# Substitutions in a minibinder against an ArsR-type protein

The target was a bacterial HTH arsR-type domain-containing protein.

Target sequence: MSTRQPASQLLDAGDPVLGEATALLKAMANENRLRILCLLNGTELSVSELNAKLSLSQSALSQHLAILRREGMVTTRRSSQTIYYSLQGEHAKRIIDALAKLYLA

Starting binder sequence: SESERFDRLISIEDKVESDPVEALRELVELLKESGFSDSDGYYPEIVAYILLVGVKEKDEDAIFLAKQILKILKEAGKENFEELFEELFQ

Co-folded model of the target and the binder:
């Protein structure tokens, strides 16, 4: 029922779209960054809350958050001196949903 | 005060996209003043973001300043920022 030829549509969209898609995939291609994105799905968490749920050094977590933020996959909200992270947009969520369907259906 | 340092850090973050060299220069000065401490956990992720955005265009002065910032962080005992260094300059 879905439209046919999504791959042809993506290829026809050209280099700008393929470049953005590649950047998205590269940003997600790390187990800890994928874990961060999954933890932020549908919620927001501070750095301390993320650290409590992950076995990462503070420096490693900081690096991953900065990369995700630079790539536009997470956004921040400040409350006093606490920074809260959440997913930005729908791209990460939709990829996570697709991965879940592929591996857990 | 810590609130004033946080506000300055956020001010630097806000300008890093439009004026990366000036943002990085201000970050060097802030880190030298603050005595950078472990109790400021949010600093590392904001500092990392400023570094990544600041060197995006490969400006020679920005790269030099980013290396200064990484050296300051290492001398303050911030483990694993060497991984950020490799990420920035590979």
């Amino acid at each position: 029922m879905s439209t046919r030829q999504p791959a042809s549509q993506l290829l026809d969209a050209g280099d700008p779209v393929l470049g953005e898609a590649t950047a998205l995939l590269k940003a997600m291609a790390n187990e800890n960054r994928l874990r961060i994105l999954c933890l932020l799905n549908g919620t927001e968490l501070s750095v301390s809350e993320l650290n409590a749920k992950l076995s990462l050094s503070q420096s490693a977590l900081s690096q991953h958050l900065a990369i995700l933020r630079r790539e536009g996959m997470v956004t921040t909200r400040r409350s006093s001196q606490t920074i809260y992270y959440s997913l930005q947009g729908e791209h990460a969520k939709r990829i996570i949903d697709a991965l879940a369907k592929l591996y857990l259906a | 005060s810590e609130s004033e340092r946080f506000d300055r850090l956020i001010s630097i973050e806000d300008k890093v996209e439009s004026d990366p060299v000036e943002a990085l220069r201000e970050l060097v000065e802030l880190l030298k003043e603050s005595g950078f401490s472990d109790s400021d956990g949010y600093y590392p992720e904001i500092v990392a973001y400023i570094l990544l955005v600041g060197v995006k265009e490969k400006d020679e002065d920005a790269i030099f300043l980013a290396k200064q910032i990484l050296k300051i962080l290492k001398e303050a005992g911030k483990e694993n920022f060497e991984e950020l260094f490799e990420e920035l300059f590979q």

All structures and effects on binding were predicted by computation, and none was measured.

## Mutant 1: E2D, G41Q, E45I, F81G

With E2D, G41Q, E45I and F81G, the binder was predicted to bind far less tightly than the starting design, which remained the working design. In binder helix 3, E45 had rested against target V47, S62 and Y85, with a backbone hydrogen bond to S62. Isoleucine reached target L65 but lost Y85 and that bond. Binder L84 also lost its hydrogen bond to target Q63, and no single substitution could be blamed.

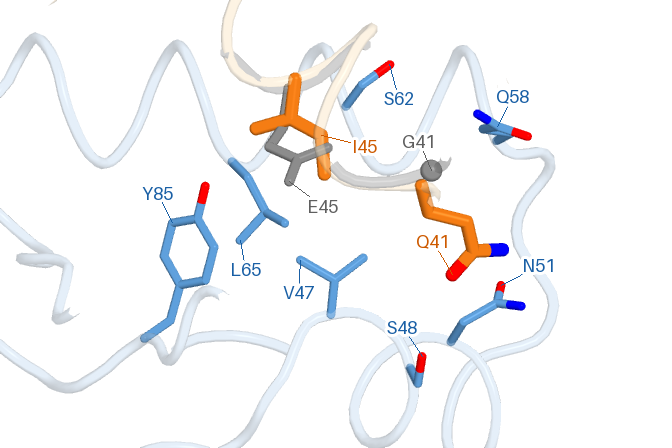
E45I and G41Q near target V47, Q58, S62 and Y85, with old side chains gray, new ones orange and target residues blue. These views use one predicted model apiece and draw its polar contacts as dashes; the description keeps to bonds found in a majority of the models.

## Mutant 2: E13D

E13D was expected to improve binding, and it joined the working design. In helix 1, glutamate had formed salt bridges with target R69 and R78, whereas aspartate bridged only R69. Meanwhile, binder E45 gained contact with target L65, and binder Y49 with target A66. The shorter acid may have let helix 3 settle closer.

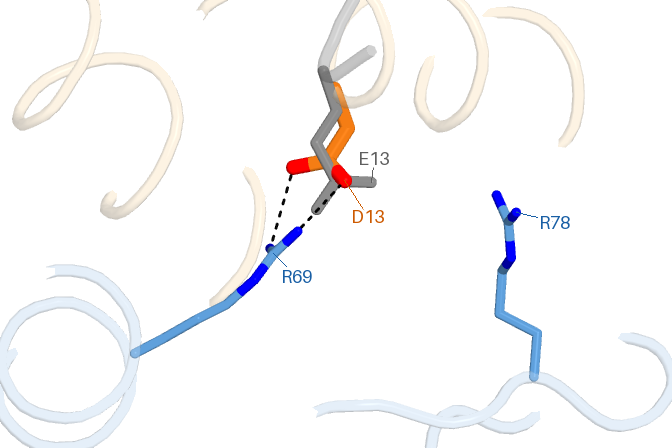
E13D beside target R69 and R78.

## Mutant 3: E79K

As a variant of the working design, E79K was a weaker predicted binder and was dropped. This loop glutamate had leaned on target S59, but lysine found no stable partner. Binder Y43 also lost its hydrogen bond to the backbone of target Q81, and binder E45 traded target V47 for A66 and R69, suggesting that the charge reversal disturbed the wider fit.

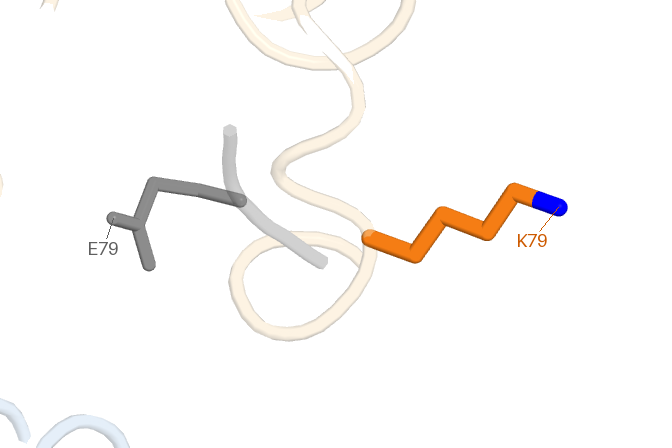
E79K, with the old binder laid onto the new pose and no target residue near enough to draw.

## Mutant 4: E45D, Y49W, F81M, E83K

With E45D, Y49W, F81M and E83K, modelled binding was much weaker, so none was kept. The shorter D45 gained a hydrogen bond to target Y85 but no longer reached L65, while W49 lost target R70. M81 only grazed target S59 and Q63, and K83 gave up a backbone hydrogen bond to Q63. Any of these losses could have mattered.

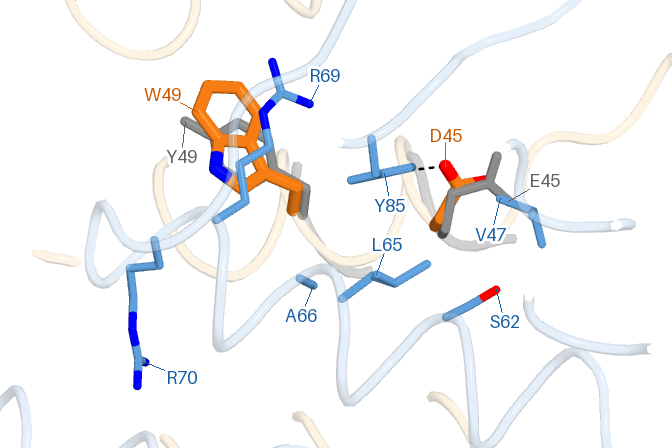
E45D and Y49W among target S62, L65, R69, R70 and Y85.

## Mutant 5: Y49Q, L52N, E83F, E87D

Together, Y49Q, L52N, E83F and E87D were expected to weaken binding greatly and were discarded. Binder Y49 and L52 had covered target A66, I67, R69 and R70, a helical patch that polar amides would probably cover poorly. The mutant could not be placed reliably, so its contacts were unknown.

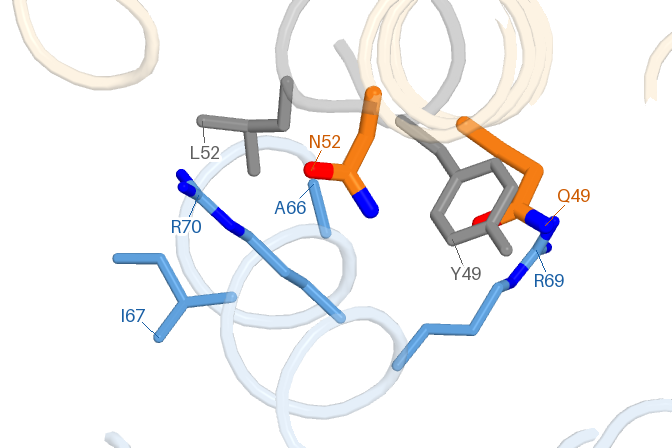
Y49Q and L52N with target A66, I67, R69 and R70.

## Mutant 6: S3Q, Y49D, E79T, N80T

The variant carrying S3Q, Y49D, E79T and N80T was a far weaker predicted binder and was set aside. Aspartate might seem suited to target R69 and R70, but it lacks the broad ring that binder Y49 had laid against them. Binder E79 and N80 had both contacted target S59, and without a trustworthy pose the cause stayed open.

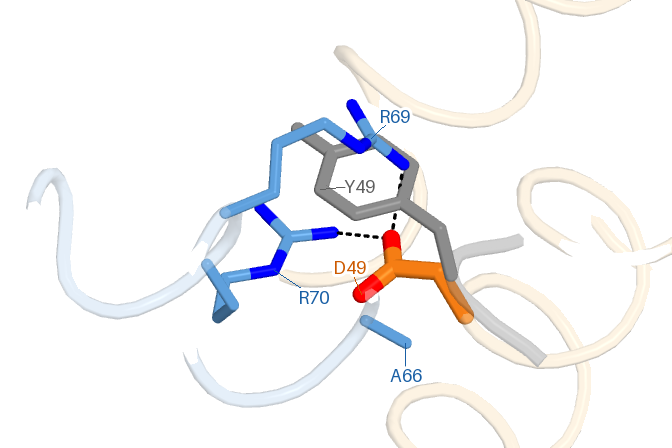
Y49D with target A66, R69 and R70.

## Mutant 7: S3L

With S3L, the binder was predicted to hold the target less tightly, so serine stayed. Either residue, near the start of helix 1, only brushed target Q81, and binder Y43 gained contact with target I83. The contacts did not explain the decline.

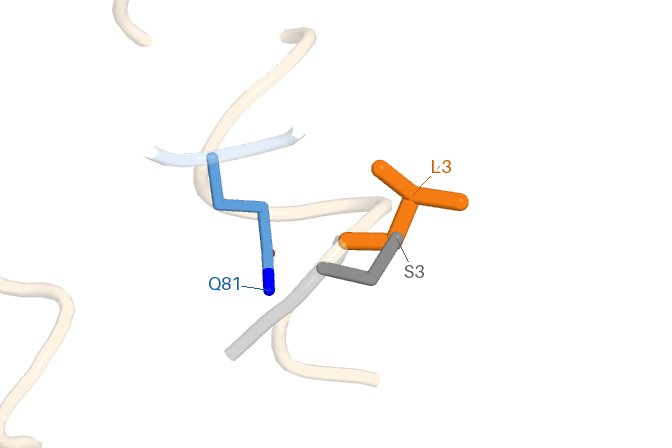
S3L near target Q81.

## Mutant 8: F6I, D13V, E45F, E87M

F6I, D13V, E45F and E87M were expected to weaken binding sharply and were not retained. They removed the acids paired with target R69 and R70, took away the ring lying against target R78, Q81 and I83, and put a bulky ring at binder position 45. Both charge and shape may have suffered, although no dependable pose emerged.

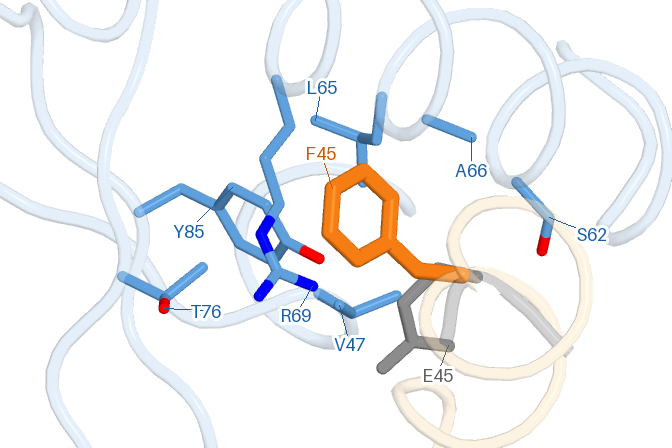
E45F laid onto the earlier design's pose, near target V47, S62, L65 and Y85.

## Mutant 9: E2Y, L52I, E82N, L84H

Compared with the working design, the mutant with E2Y, L52I, E82N and L84H was a weaker computed binder and was rejected. Isoleucine branches nearer the backbone than leucine, and I52 kept target A66 and R70 but missed I67. In helix 5, H84 touched target Q63 without the earlier backbone hydrogen bond. These effects could not be separated.

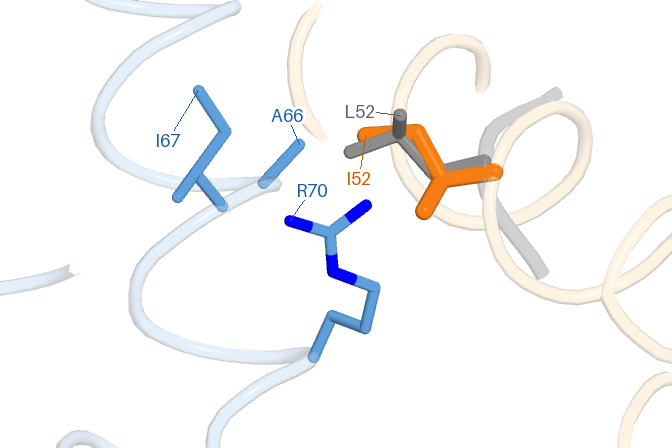
L52I facing target A66, I67 and R70.

## Mutant 10: L52Y

With L52Y, predicted binding was looser, and leucine stayed. Tyrosine added a hydrogen bond to target E71 but lost A66. Binder E45 also lost target L65, and binder E87 its salt bridge to target R70. The new polar bond apparently could not offset a poorer fit.

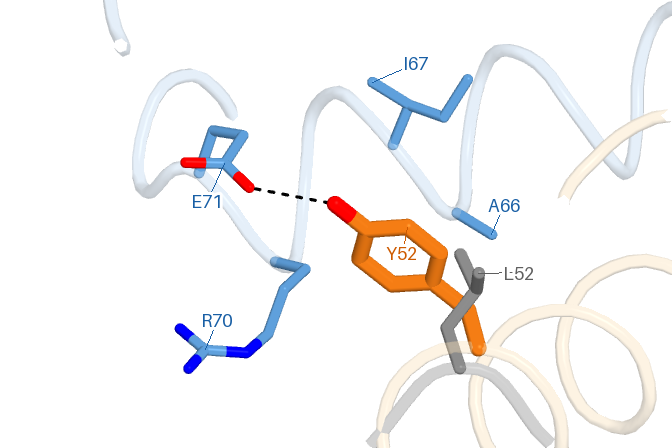
L52Y with target A66, I67, R70 and E71.

## Mutant 11: Y43L, P44Q, L52D, E87A

Y43L, P44Q, L52D and E87A were expected to reduce binding substantially and were dropped. D52 formed a salt bridge with target R70, as binder E87 had done, but abandoned the hydrophobic target residues A66 and I67. L43 lost the hydrogen bond to target Q81, and Q44 only skimmed target Q58 and S62, where proline had sat closely. Lost packing plausibly contributed.

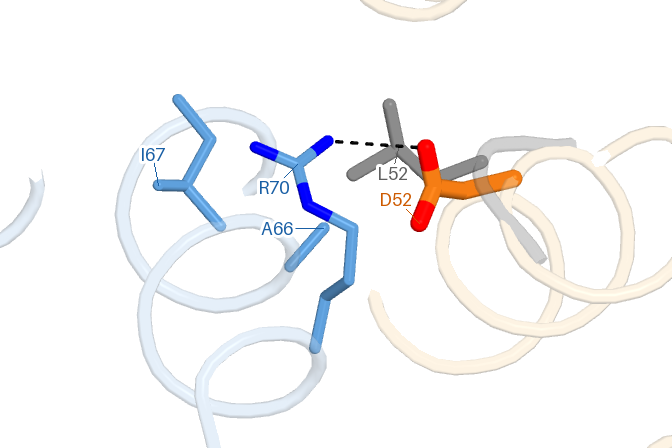
L52D beside target A66, I67 and R70.

## Mutant 12: D13L, Y43W, F81Q, E83Y

The variant with D13L, Y43W, F81Q and E83Y was a much poorer predicted binder and went no further. Leucine could not reproduce the salt bridge from binder D13 to target R69, and the other replaced residues had engaged target Q81, S59 and Q63. The new pose was too uncertain to interpret.

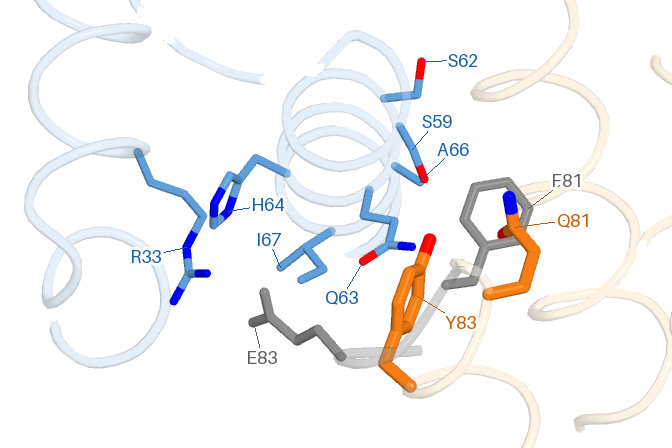
E83Y and F81Q near target S59, S62, Q63 and I67.

## Mutant 13: P44G, A48V, L52W, N80W

With P44G, A48V, L52W and N80W, the binder was computed to bind far less tightly, leaving the working design unchanged. W52 retained leucine's partners, but the pose shifted. Binder Y43 lost its hydrogen bond to target Q81, as did binder E45 to target S62. Added bulk, or glycine's flexibility at the start of helix 3, may have displaced the binder.

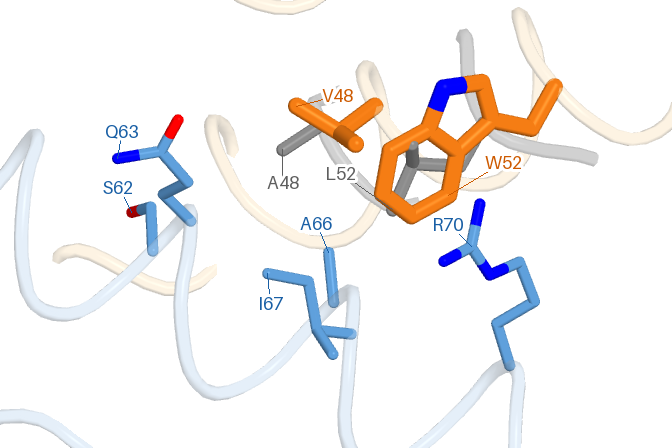
L52W and A48V facing target S62, A66, I67 and R70.

## Mutant 14: A48S

A48S was expected to weaken binding and was not kept. This helix 3 alanine had lightly touched target S62 and A66, whereas serine met Q63. Binder Y43, P44 and E45 lost their respective interactions with target Q81, Q58 and V47. Even an added hydroxyl seemed enough to reseat the helix.

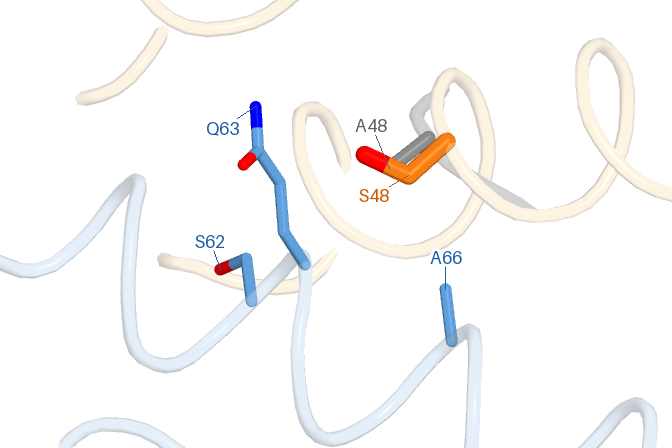
A48S near target S62, Q63 and A66.

## Mutant 15: L52F

As a variant of the working design, L52F was a far weaker predicted binder and was discarded. Like tyrosine, phenylalanine kept target I67 and R70 but lost A66, and this time binder Y49 lost A66 too. The site probably favored leucine's shape as well as its hydrophobicity.

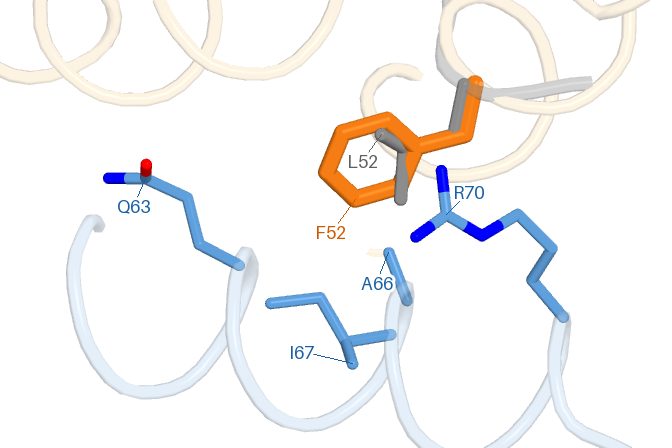
L52F with target Q63, A66, I67 and R70.

## Mutant 16: I10M, Y42D, F85E, E87N

With I10M, Y42D, F85E and E87N, the binder was predicted to bind more tightly, and all four entered the working design. In helix 1, the long, flexible M10 kept target R78 and also reached I83, which binder Y43 now contacted too. Binder positions 42 and 85 had no lasting target contact before or after, and N87 gave up the salt bridge to target R70. Better coverage of target I83 may have helped, but no substitution was tested alone.

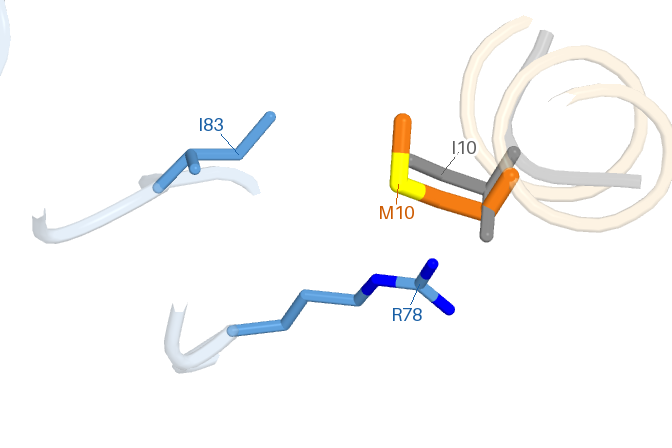
I10M beside target R78 and I83.

## The final design and what the target favored

The best design carried I10M, E13D, Y42D, F85E and E87N. It was predicted to bind far better than the start, with a confidently modelled interface.

Final binder sequence: SESERFDRLMSIDDKVESDPVEALRELVELLKESGFSDSDGDYPEIVAYILLVGVKEKDEDAIFLAKQILKILKEAGKENFEELEENLFQ

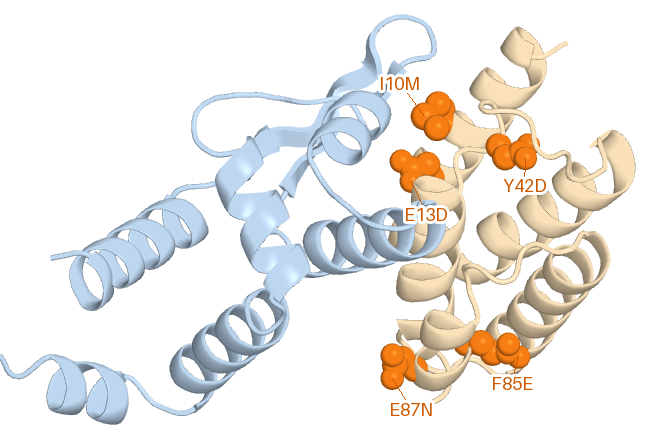
The final complex, with the target pale blue, the binder pale orange and side chains that differ from the start as orange spheres.

The predictions favored a helix 1 combining hydrophobic and acidic side chains. Binder F6 and M10 covered target I83, helped by binder Y43 and I46, and Y43 also hydrogen-bonded to the backbone of target Q81. Aspartate was preferred to glutamate at binder position 13. In the final model it bridged target R69 and R78, and binder D14 also paired with R78.

In helix 3, the favored residues were P44 against target Q58 and S62, a long E45 reaching target V47, L65 and Y85, and a small A48. Aromatic Y49 and aliphatic L52 covered the target helix around A66 to R70, while binder N80 and L84 made backbone hydrogen bonds to target Q63.

The predictions argued against aromatic rings at binder position 52, serine at 48, lysine at 79 and leucine at 3. Replacing binder E45 or Y49 also fared badly, though only combinations were tried. A new hydrogen bond or salt bridge was generally a poor trade when it cost existing packing along helix 3.